The target is a protein from Niabella annotated as a PadR family transcriptional regulator, and the sequence used may be one domain of it. Its binding site is a largely nonpolar surface of helices and strands, bordered by loops bearing charged residues.

Target sequence: MKKILLGLVVLIASGFLAPKTKELTPEDRKFAVDYFIKTRERLLKDVERLSPAQLNYKPDSTRWSVAQCVEHITLAEGELWQWCMMGLKNDTSSLKKPEKQITNEQLVAGVTDRTKKAQAPEALRPKNTFSNTQAALKVFLSKRDSTIAYLKTTQDPLRERFMQTPIGLLDVYQGLLLLAAHSERHTLQLEEVMKSSGFPKK

Starting minibinder, 83 residues: MSKKEIYDPLYDFMQEFFREYPGLGPDYDEILEDFKKRFKKFAEKLKDPNNEKLYSLFKFFLFSFKIFFGFFGFLLFDFFFLV

Modelled complex:
């Protein structure tokens, strides 16, 4: 009880003396951390033991291989992180908000819905940027683990900085959810390849 | 920088531009050049058109445009009517 009261007094005093920004709620922090770990583990488990034949298999000329999905996920991990950090750097708290804002649940559900398709622009398509799929996966894991560590402890004002997008105003926390959800979308895509009738068994 | 002098007009400019380019159809370079031209005209109407923060926000919103159309273009049609 005394340790709890002392901890509470310190938190109140610190908040009073330097309250410029609002940190993540414990609920928002836990959700994001758990989601980044879950999507990391799913991708790793799907890909880490696949053979070169399995990694490079394409169901047809219009669909990506598992290797191509991993490369795209890895490139996007860096690009989407940079986008979120730019959103955090620019103080956009004064931006005009729309009457409706997309919820976290609507955003994640929309990104992970595989029934909605679009071709990536040529500039963002896989271009064999990495020497092999394991090299790309290693870069992904390094970047993802850095982001997870950041999310566990950050006091940055993720819910008070915004990015204006074609679908409305998103906060930086939602941008980070998009990062994880994007990786999940393409993990679901590569799982479809793995389930296709021609997928190599070894 | 005041909310009324820069942020509200910039938000309105960006929303109007996004409504005009709701899909992934046209040449990205052509869209980007149109965006730059319209931003230049927009900026000339402000009290301080050479403000470094205005230019930084413009570059960030332009990058947001590129990121969103590049990675999330499949969302555009459905979500425009929600927001």
């Amino acid at each position: 009880m005394k340790k709890i009261l002392l901890g509470l007094v310190v938190l109140i005093a610190s908040g009073f003396l330097a309250p410029k920004t609002k940190e993540l709620t414990p609920e928002d922090r836990k959700f994001a951390v758990d989601y980044f770990i879950k999507t990391r583990e799913r991708l790793l488990k799907d890909v880490e033991r696949l053979s070169p034949a399995q990694l490079n298999y394409k169901p047809d000329s219009t669909r990506w291989s598992v290797a191509q999905c991993v490369e795209h996920i890895t490139l996007a991990e860096g690009e989407l992180w940079q986008w979120c950090m730019m959103g955090l750097k620019n103080d956009t708290s004064s931006l005009k908000k729309p009457e409706k804002q997309i919820t976290n649940e609507q955003l994640v559900a929309g990104v992970t819905d595989r029934t909605k398709k679009a071709q990536a622009p040529e500039a963002l398509r896989p271009k064999n940027t990495f020497s092999n799929t394991q090299a790309a996966l290693k870069v992904f894991l390094s970047k993802r683990d850095s982001t997870i560590a950041y999310l566990k402890t950050t006091q940055d004002p993720l819910r008070e900085r915004f990015m204006q997008t074609p679908i409305g105003l998103l906060d930086v926390y939602q941008g980070l959810l998009l990062l994880a959800a994007h990786s999940e979308r393409h993990t679901l895509q590569l799982e479809e390849v793995m389930k296709s009738s021609g997928f190599p068994k070894k | 920088m005041s909310k009324k002098e820069i942020y509200d007009p910039l938000y309105d400019f960006m929303q109007e531009f996004f409504r005009e380019y709701p899909g992934l159809g046209p040449d990205y370079d052509e869209i980007l050049e149109d965006f730059k031209k319209r931003f230049k005209k927009f900026a000339e109407k402000l009290k301080d058109p050479n403000n470094e923060k205005l230019y930084s926000l413009f570059k960030f919103f332009l990058f947001s445009f590129k990121i969103f159309f590049g990675f999330f273009g499949f969302l555009l049609f459905d979500f425009f009517f929600l927001v």

All structures, and the effect of every mutation, are computed rather than measured. Below, binder residues are spelled out and target residues take three-letter names. The binder's third helix lies against Leu80, Trp83 and Met86, its first helix meets Lys96 and Gln164, and its tail reaches Val111 and Ile167. Each trial alters the baseline, the best design so far, and only improvements carry forward.

The first trial changes tyrosine 11 to asparagine and phenylalanine 79 to tyrosine. Tyrosine 11 rests on Lys96 and Gln164, and phenylalanine 79 on Ile102, Gly110 and Ile167. The pair makes for a far worse predicted binder. No reliable complex emerges to show which mutation is responsible.

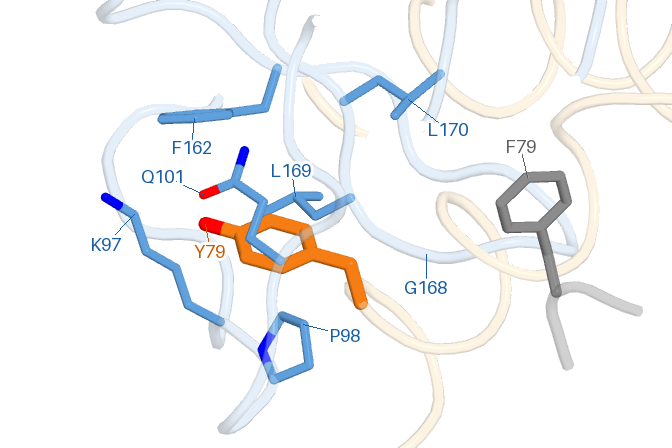
Phenylalanine 79 to tyrosine, overlaid on the baseline pose near Pro98 and Leu169, with the old side chain gray, the new orange and target residues blue. Throughout, dashed lines are the polar contacts of just the one model drawn; the text counts only contacts that most of the models share.

Tyrosine 11 to tryptophan enlarges the ring beside Lys96 and Gln164, while aspartate 78 to glutamate lengthens the salt-bridge partner of Lys116. Predicted binding is severely impaired. The binder's placement is uncertain, but preserving aromatic character and charge is apparently insufficient.

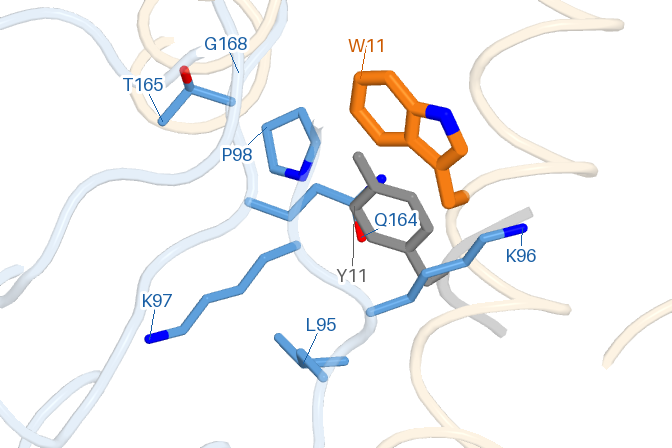
Tyrosine 11 to tryptophan, overlaid on the baseline pose near Lys96 and Gln164.

Phenylalanine 69 to tryptophan alters a contact with Pro166, and phenylalanine 79 to methionine replaces the ring against Ile102, Gly110 and Ile167. With both applied, binding is expected to fall sharply. The model is too uncertain to supply a reason.

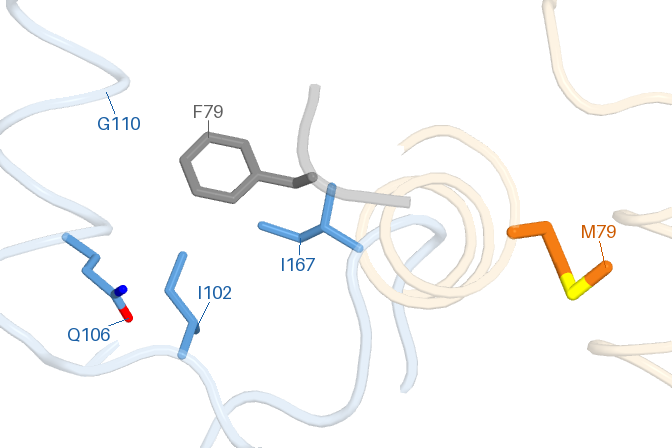
Phenylalanine 79 to methionine, overlaid on the baseline pose near Ile102 and Ile167.

Lysine 3 to serine shortens a neighbor of Ser94, and phenylalanine 71 to methionine removes a ring set among His72, Ala76, Glu79, Leu80, Leu124 and His182. Afterward, the computed affinity is much lower. No dependable contacts are available to explain it.

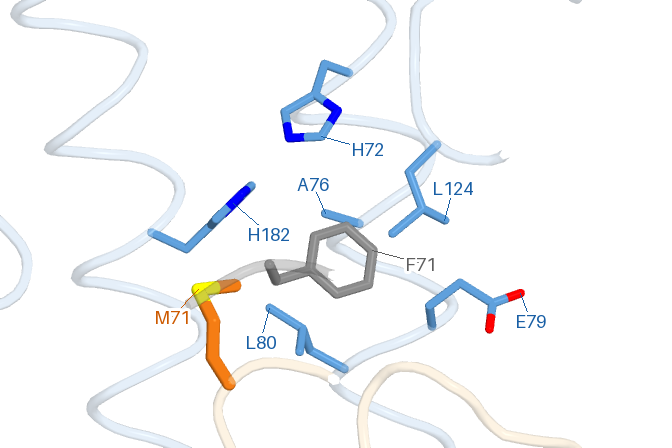
Phenylalanine 71 to methionine, overlaid on the baseline pose near Ala76, Leu80 and His182.

Phenylalanine 71 to valine removes the same ring, alongside phenylalanine 61 to tyrosine, next to Gln164. These mutations make for a better predicted binder, which becomes the baseline. Tyrosine 61 keeps its packing and adds a hydrogen bond to Gln164, while valine 71 touches only His182. The added bond, an easier fit for the small branched side chain, or both may account for the gain.

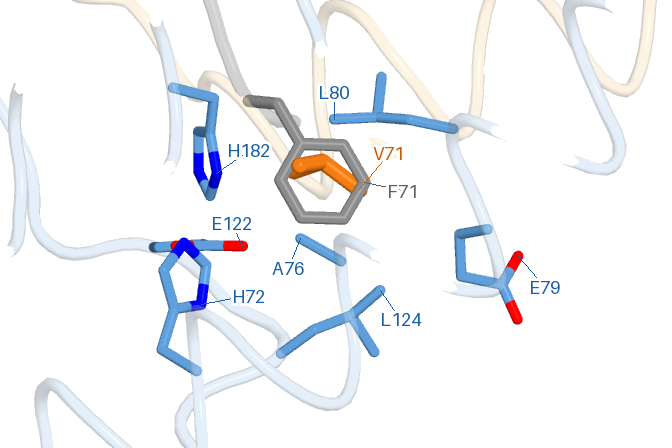
Phenylalanine 71 to valine, with Ala76, Leu80 and His182.

Aspartate 12 to leucine removes the charge paired with Lys96, and isoleucine 67 to methionine alters a contact with Glu79, Leu80 and Trp83. Modelled binding is impaired. Methionine keeps those neighbors, but leucine finds no lasting partner, and hydrogen bonds from glutamine 15 to Gln164 and serine 56 to Asn90 disappear. The polar losses are the likelier cause.

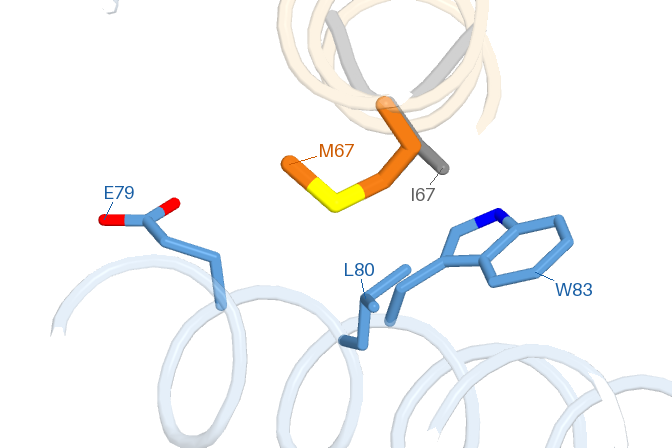
Isoleucine 67 to methionine, with Glu79, Leu80 and Trp83.

Next come tyrosine 7 to tryptophan and tyrosine 11 to leucine. The former tyrosine bonds to the Asp91 backbone and touches Ser94 and Leu95; the latter lies on Lys96 and Gln164. If both are replaced, binding is predicted to drop steeply. Tryptophan meets Thr92 and Leu95 without that bond, leucine retains only Gln164, and nearby polar links to Lys96 and Gln164 break. The tyrosines may hold the first helix in register.

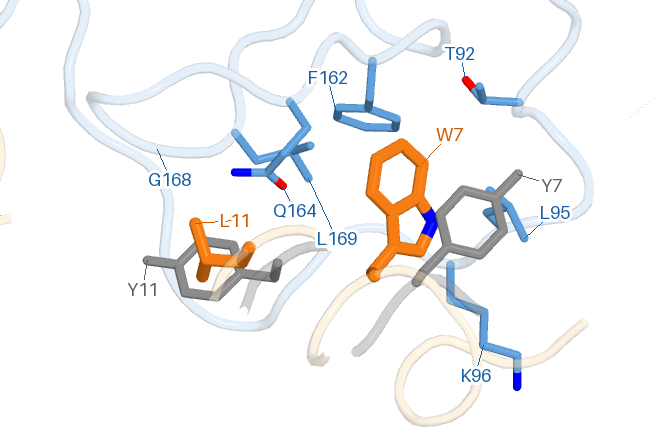
Tyrosine 7 to tryptophan and tyrosine 11 to leucine near Leu95 and Gln164, with the old binder overlaid on the new pose.

Serine 64 to valine removes a hydrogen bond to Trp83, and phenylalanine 72 to histidine changes a ring touching Leu80, Val111, Leu178 and His182. The predicted affinity is about the same, so the baseline stands. Valine still lies against Trp83, while histidine only grazes His72 and His186. Either the lost contacts are dispensable or the mutations offset each other.

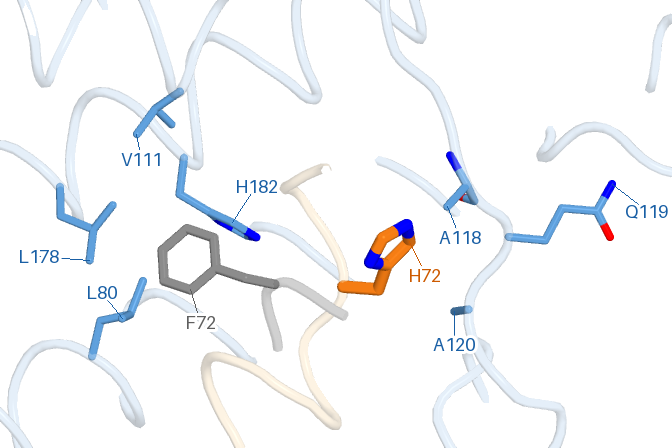
Phenylalanine 72 to histidine, with Leu80, Val111 and His182.

Phenylalanine 60 to leucine shrinks a residue covering Trp83, Met86, Gly87 and Met163, and phenylalanine 63 to valine shrinks one spanning Glu79, Gln82, Trp83 and Met86. The result is a far worse predicted binder. Leucine gains Asn90 but loses Trp83 and Met163, and valine loses Glu79 and Gln82. This broad patch probably needs the reach of the rings.

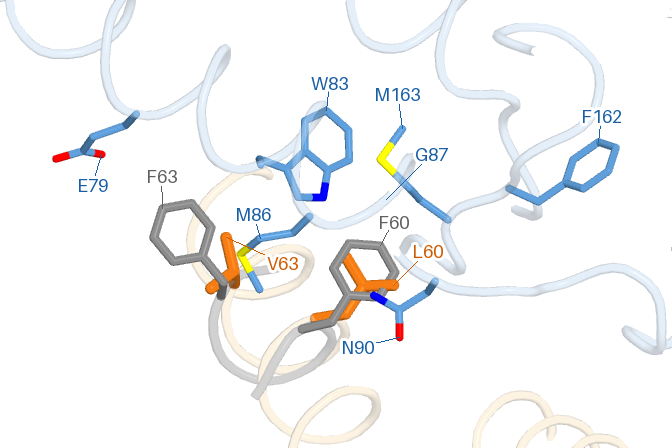
Phenylalanine 60 to leucine and phenylalanine 63 to valine, with Trp83, Met86 and Met163.

Phenylalanine 60 to leucine returns on that patch, now with phenylalanine 80 to serine, at a contact with Ile167. Computed binding is impaired. Leucine keeps Met163 this time but again misses Trp83, and serine has no stable partner. The recurring loss suggests that packing on Trp83 matters, although neither trial isolates it.

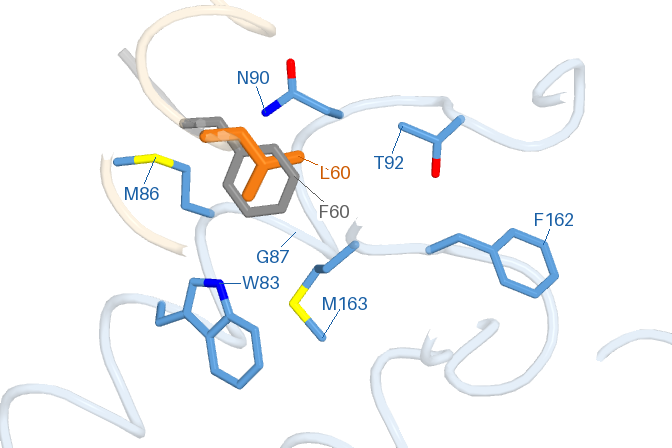
Phenylalanine 60 to leucine, with Trp83, Asn90 and Met163.

Phenylalanine 60 to tyrosine adds a hydroxyl on the same patch, and leucine 75 to valine shortens a neighbor of Arg185. With these applied, binding is expected to fall greatly. Tyrosine trades Trp83 and Met163 for Asn90, and valine loses hold of the target. A hydroxyl may be poorly accommodated on this nonpolar surface, though the valine could share the blame.

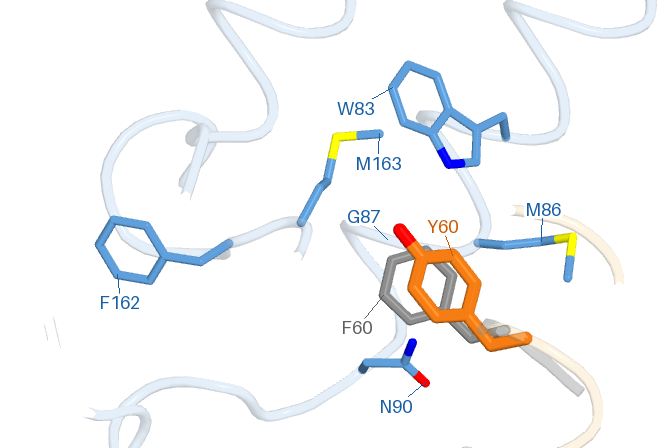
Phenylalanine 60 to tyrosine, with Trp83, Met86 and Asn90.

Tyrosine 7 to histidine changes the ring beside Asp91, Ser94 and Leu95, while leucine 82 to aspartate charges a position with no regular partner. Afterward, the modelled affinity is far lower. The complex is uncertain, but histidine may be too short to reach the Asp91 backbone.

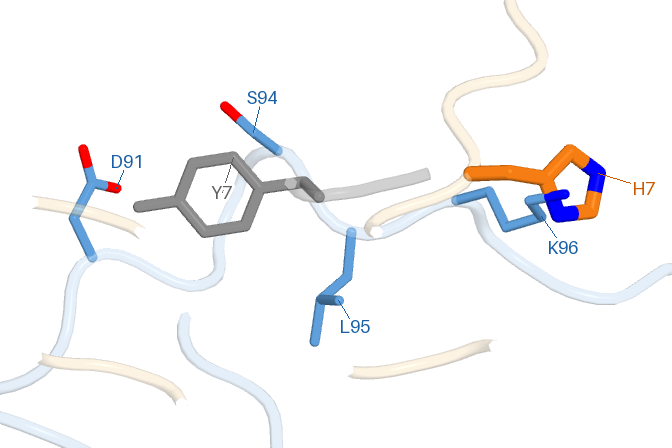
Tyrosine 7 to histidine, overlaid on the baseline pose near Asp91 and Leu95.

Serine 64 to arginine replaces the hydrogen-bond partner of Trp83, and aspartate 78 to asparagine neutralizes a residue that has no steady contact in this baseline. Together they make for a much worse predicted binder. No trustworthy placement results. Since valine appears tolerable at position 64, arginine's bulk or charge is a plausible cause.

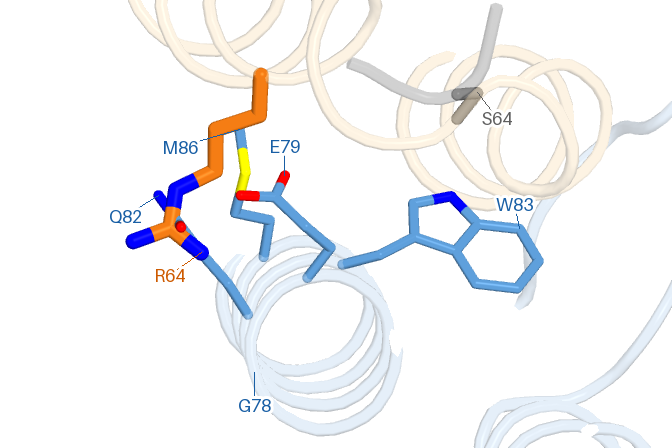
Serine 64 to arginine, overlaid on the baseline pose near Gln82 and Trp83.

Phenylalanine 18 to methionine replaces a ring lying across Gln164, Thr165 and Pro166, and phenylalanine 80 to isoleucine alters the contact with Ile167. Predicted binding is impaired. Isoleucine keeps its partner, but methionine reaches only Pro166, and tyrosine 11 and aspartate 12 both let go of Lys96. The ring at position 18 may help seat the first helix.

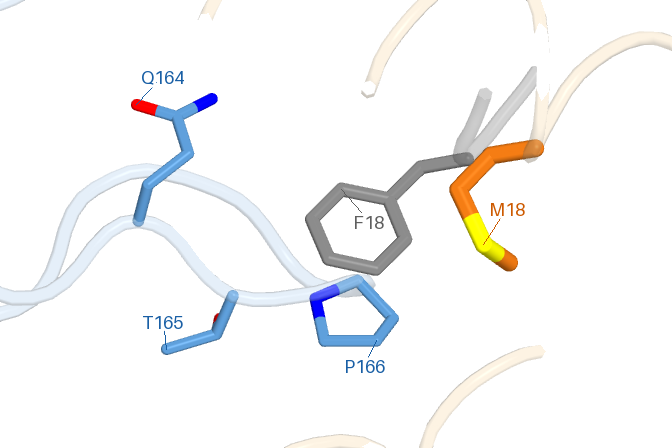
Phenylalanine 18 to methionine, with Gln164, Thr165 and Pro166.

Lysine 66 to tyrosine removes a salt bridge with Glu79, and phenylalanine 68 to threonine replaces a ring bridging Trp83, Thr165, Pro166 and Ile167. If both are applied, binding is expected to go down sharply. The new contacts cannot be established, and losing either the charge pair or the central packing could be responsible.

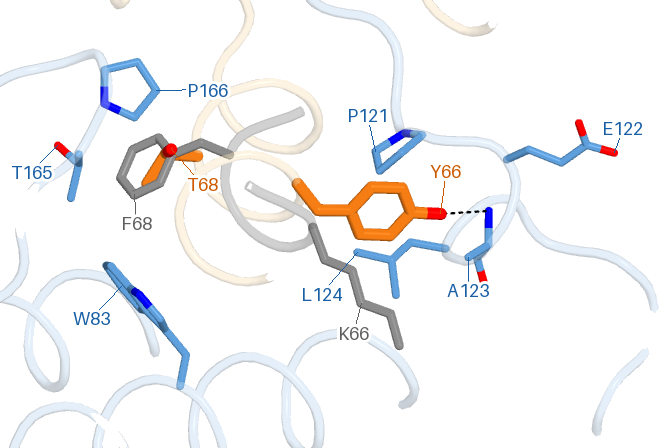
Phenylalanine 68 to threonine and lysine 66 to tyrosine, with Trp83, Leu124 and Pro166.

Leucine 57 to phenylalanine enlarges a neighbor of Asn90, and leucine 75 to asparagine makes the residue against Arg185 polar. Afterward, the computed affinity is far lower. The model offers no firm arrangement, though two large losses involving position 75 hint that leucine suits it.

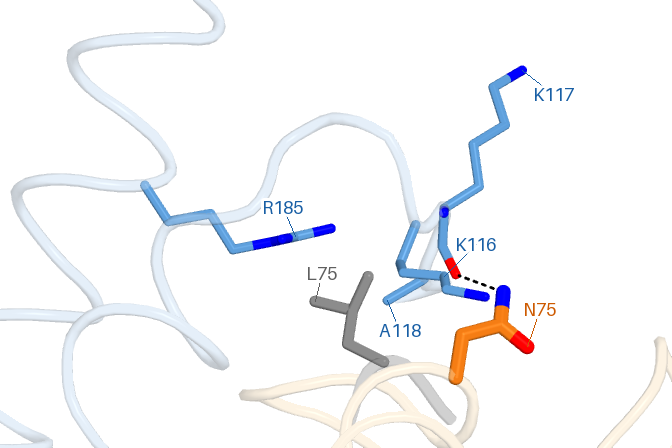
Leucine 75 to asparagine, with Lys116, Ala118 and Arg185.

Phenylalanine 79 to tyrosine modifies a ring now touching Gln106 and Gly110, and phenylalanine 80 to serine removes the ring on Ile167. The pair leaves predicted binding essentially unchanged, and the baseline stays. Tyrosine lies against Pro166 and bonds to its backbone, while serine has no regular contact. Phenylalanine 81 and leucine 82 pick up Gly110 and Ile102, respectively, suggesting that the tail can rearrange to compensate.

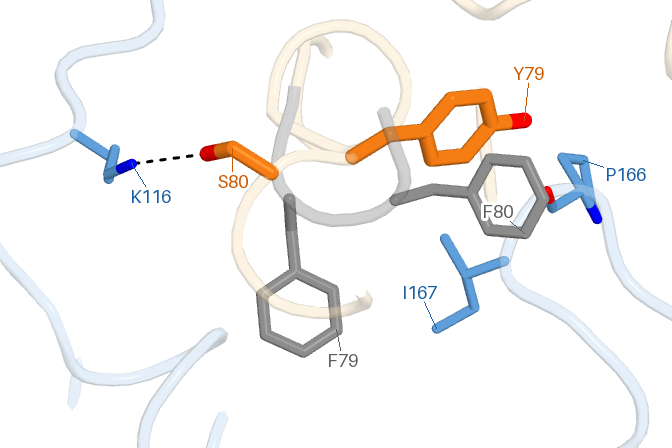
Phenylalanine 80 to serine and phenylalanine 79 to tyrosine near Pro166 and Ile167, with the old binder overlaid on the new pose.

Valine 71 to leucine lengthens the side chain at His182, and glycine 73 to proline stiffens a loop position with no lasting partner. Modelled binding is improved, and the variant becomes the baseline. Leucine rests on Ala76 and Leu80, while proline meets Ala118, Gln119 and Ala120. Phenylalanine 68 also reaches Leu178, and phenylalanine 74 regains Val111. Better nonpolar packing and a more ordered loop may both contribute.

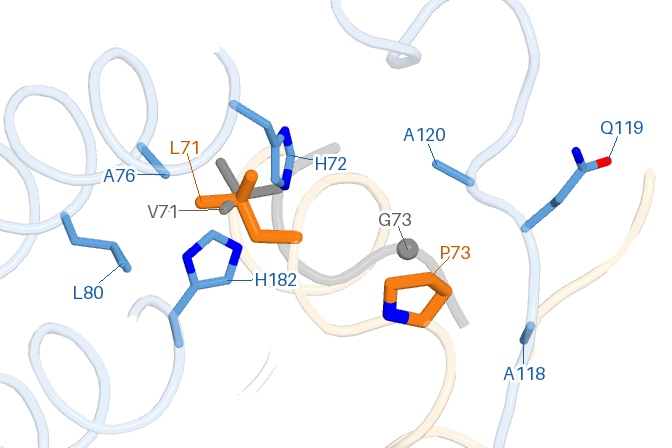
Valine 71 to leucine and glycine 73 to proline, with Ala76, Leu80, Ala118, Gln119 and Ala120.

This last variant is the best overall, carrying tyrosine 61, leucine 71 and proline 73. It is predicted to bind far better than the starting design, and its interface is modelled with confidence.

Final sequence: MSKKEIYDPLYDFMQEFFREYPGLGPDYDEILEDFKKRFKKFAEKLKDPNNEKLYSLFKFYLFSFKIFFGLFPFLLFDFFFLV

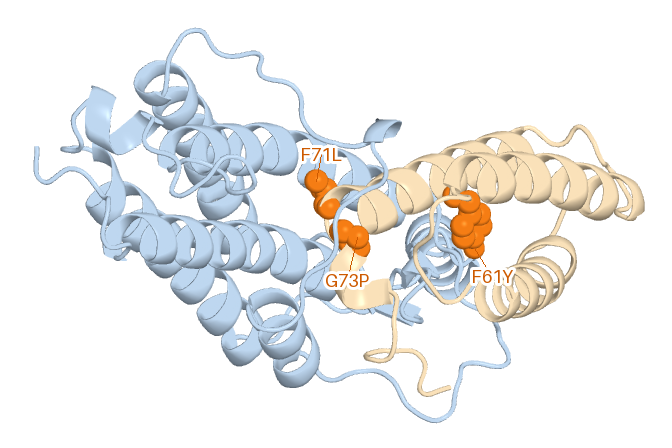
The whole final complex, with the target pale blue, the binder pale orange and the side chains that differ from the start as orange spheres.

The predictions favor a nonpolar third helix built around Trp83, with phenylalanines at binder positions 60, 63 and 68. They also favor a branched aliphatic residue at 71, proline at 73 beside the Ala118 loop, and tyrosine at 61 against Gln164, although these arrive in pairs and none has a separately established effect. Along the first helix, tyrosines at 7 and 11 and phenylalanine at 18 appear to hold the edge of the interface, and leucine seems best kept at 75.

The changes to avoid, each seen in a paired mutation with weaker predicted binding, include shrinking the rings around Trp83, adding a hydroxyl at 60, placing a bulky charged residue at 64, and removing the charges at 12 or 66. Positions 72 and 80 look more forgiving, at least with the accompanying mutations that leave predicted binding level.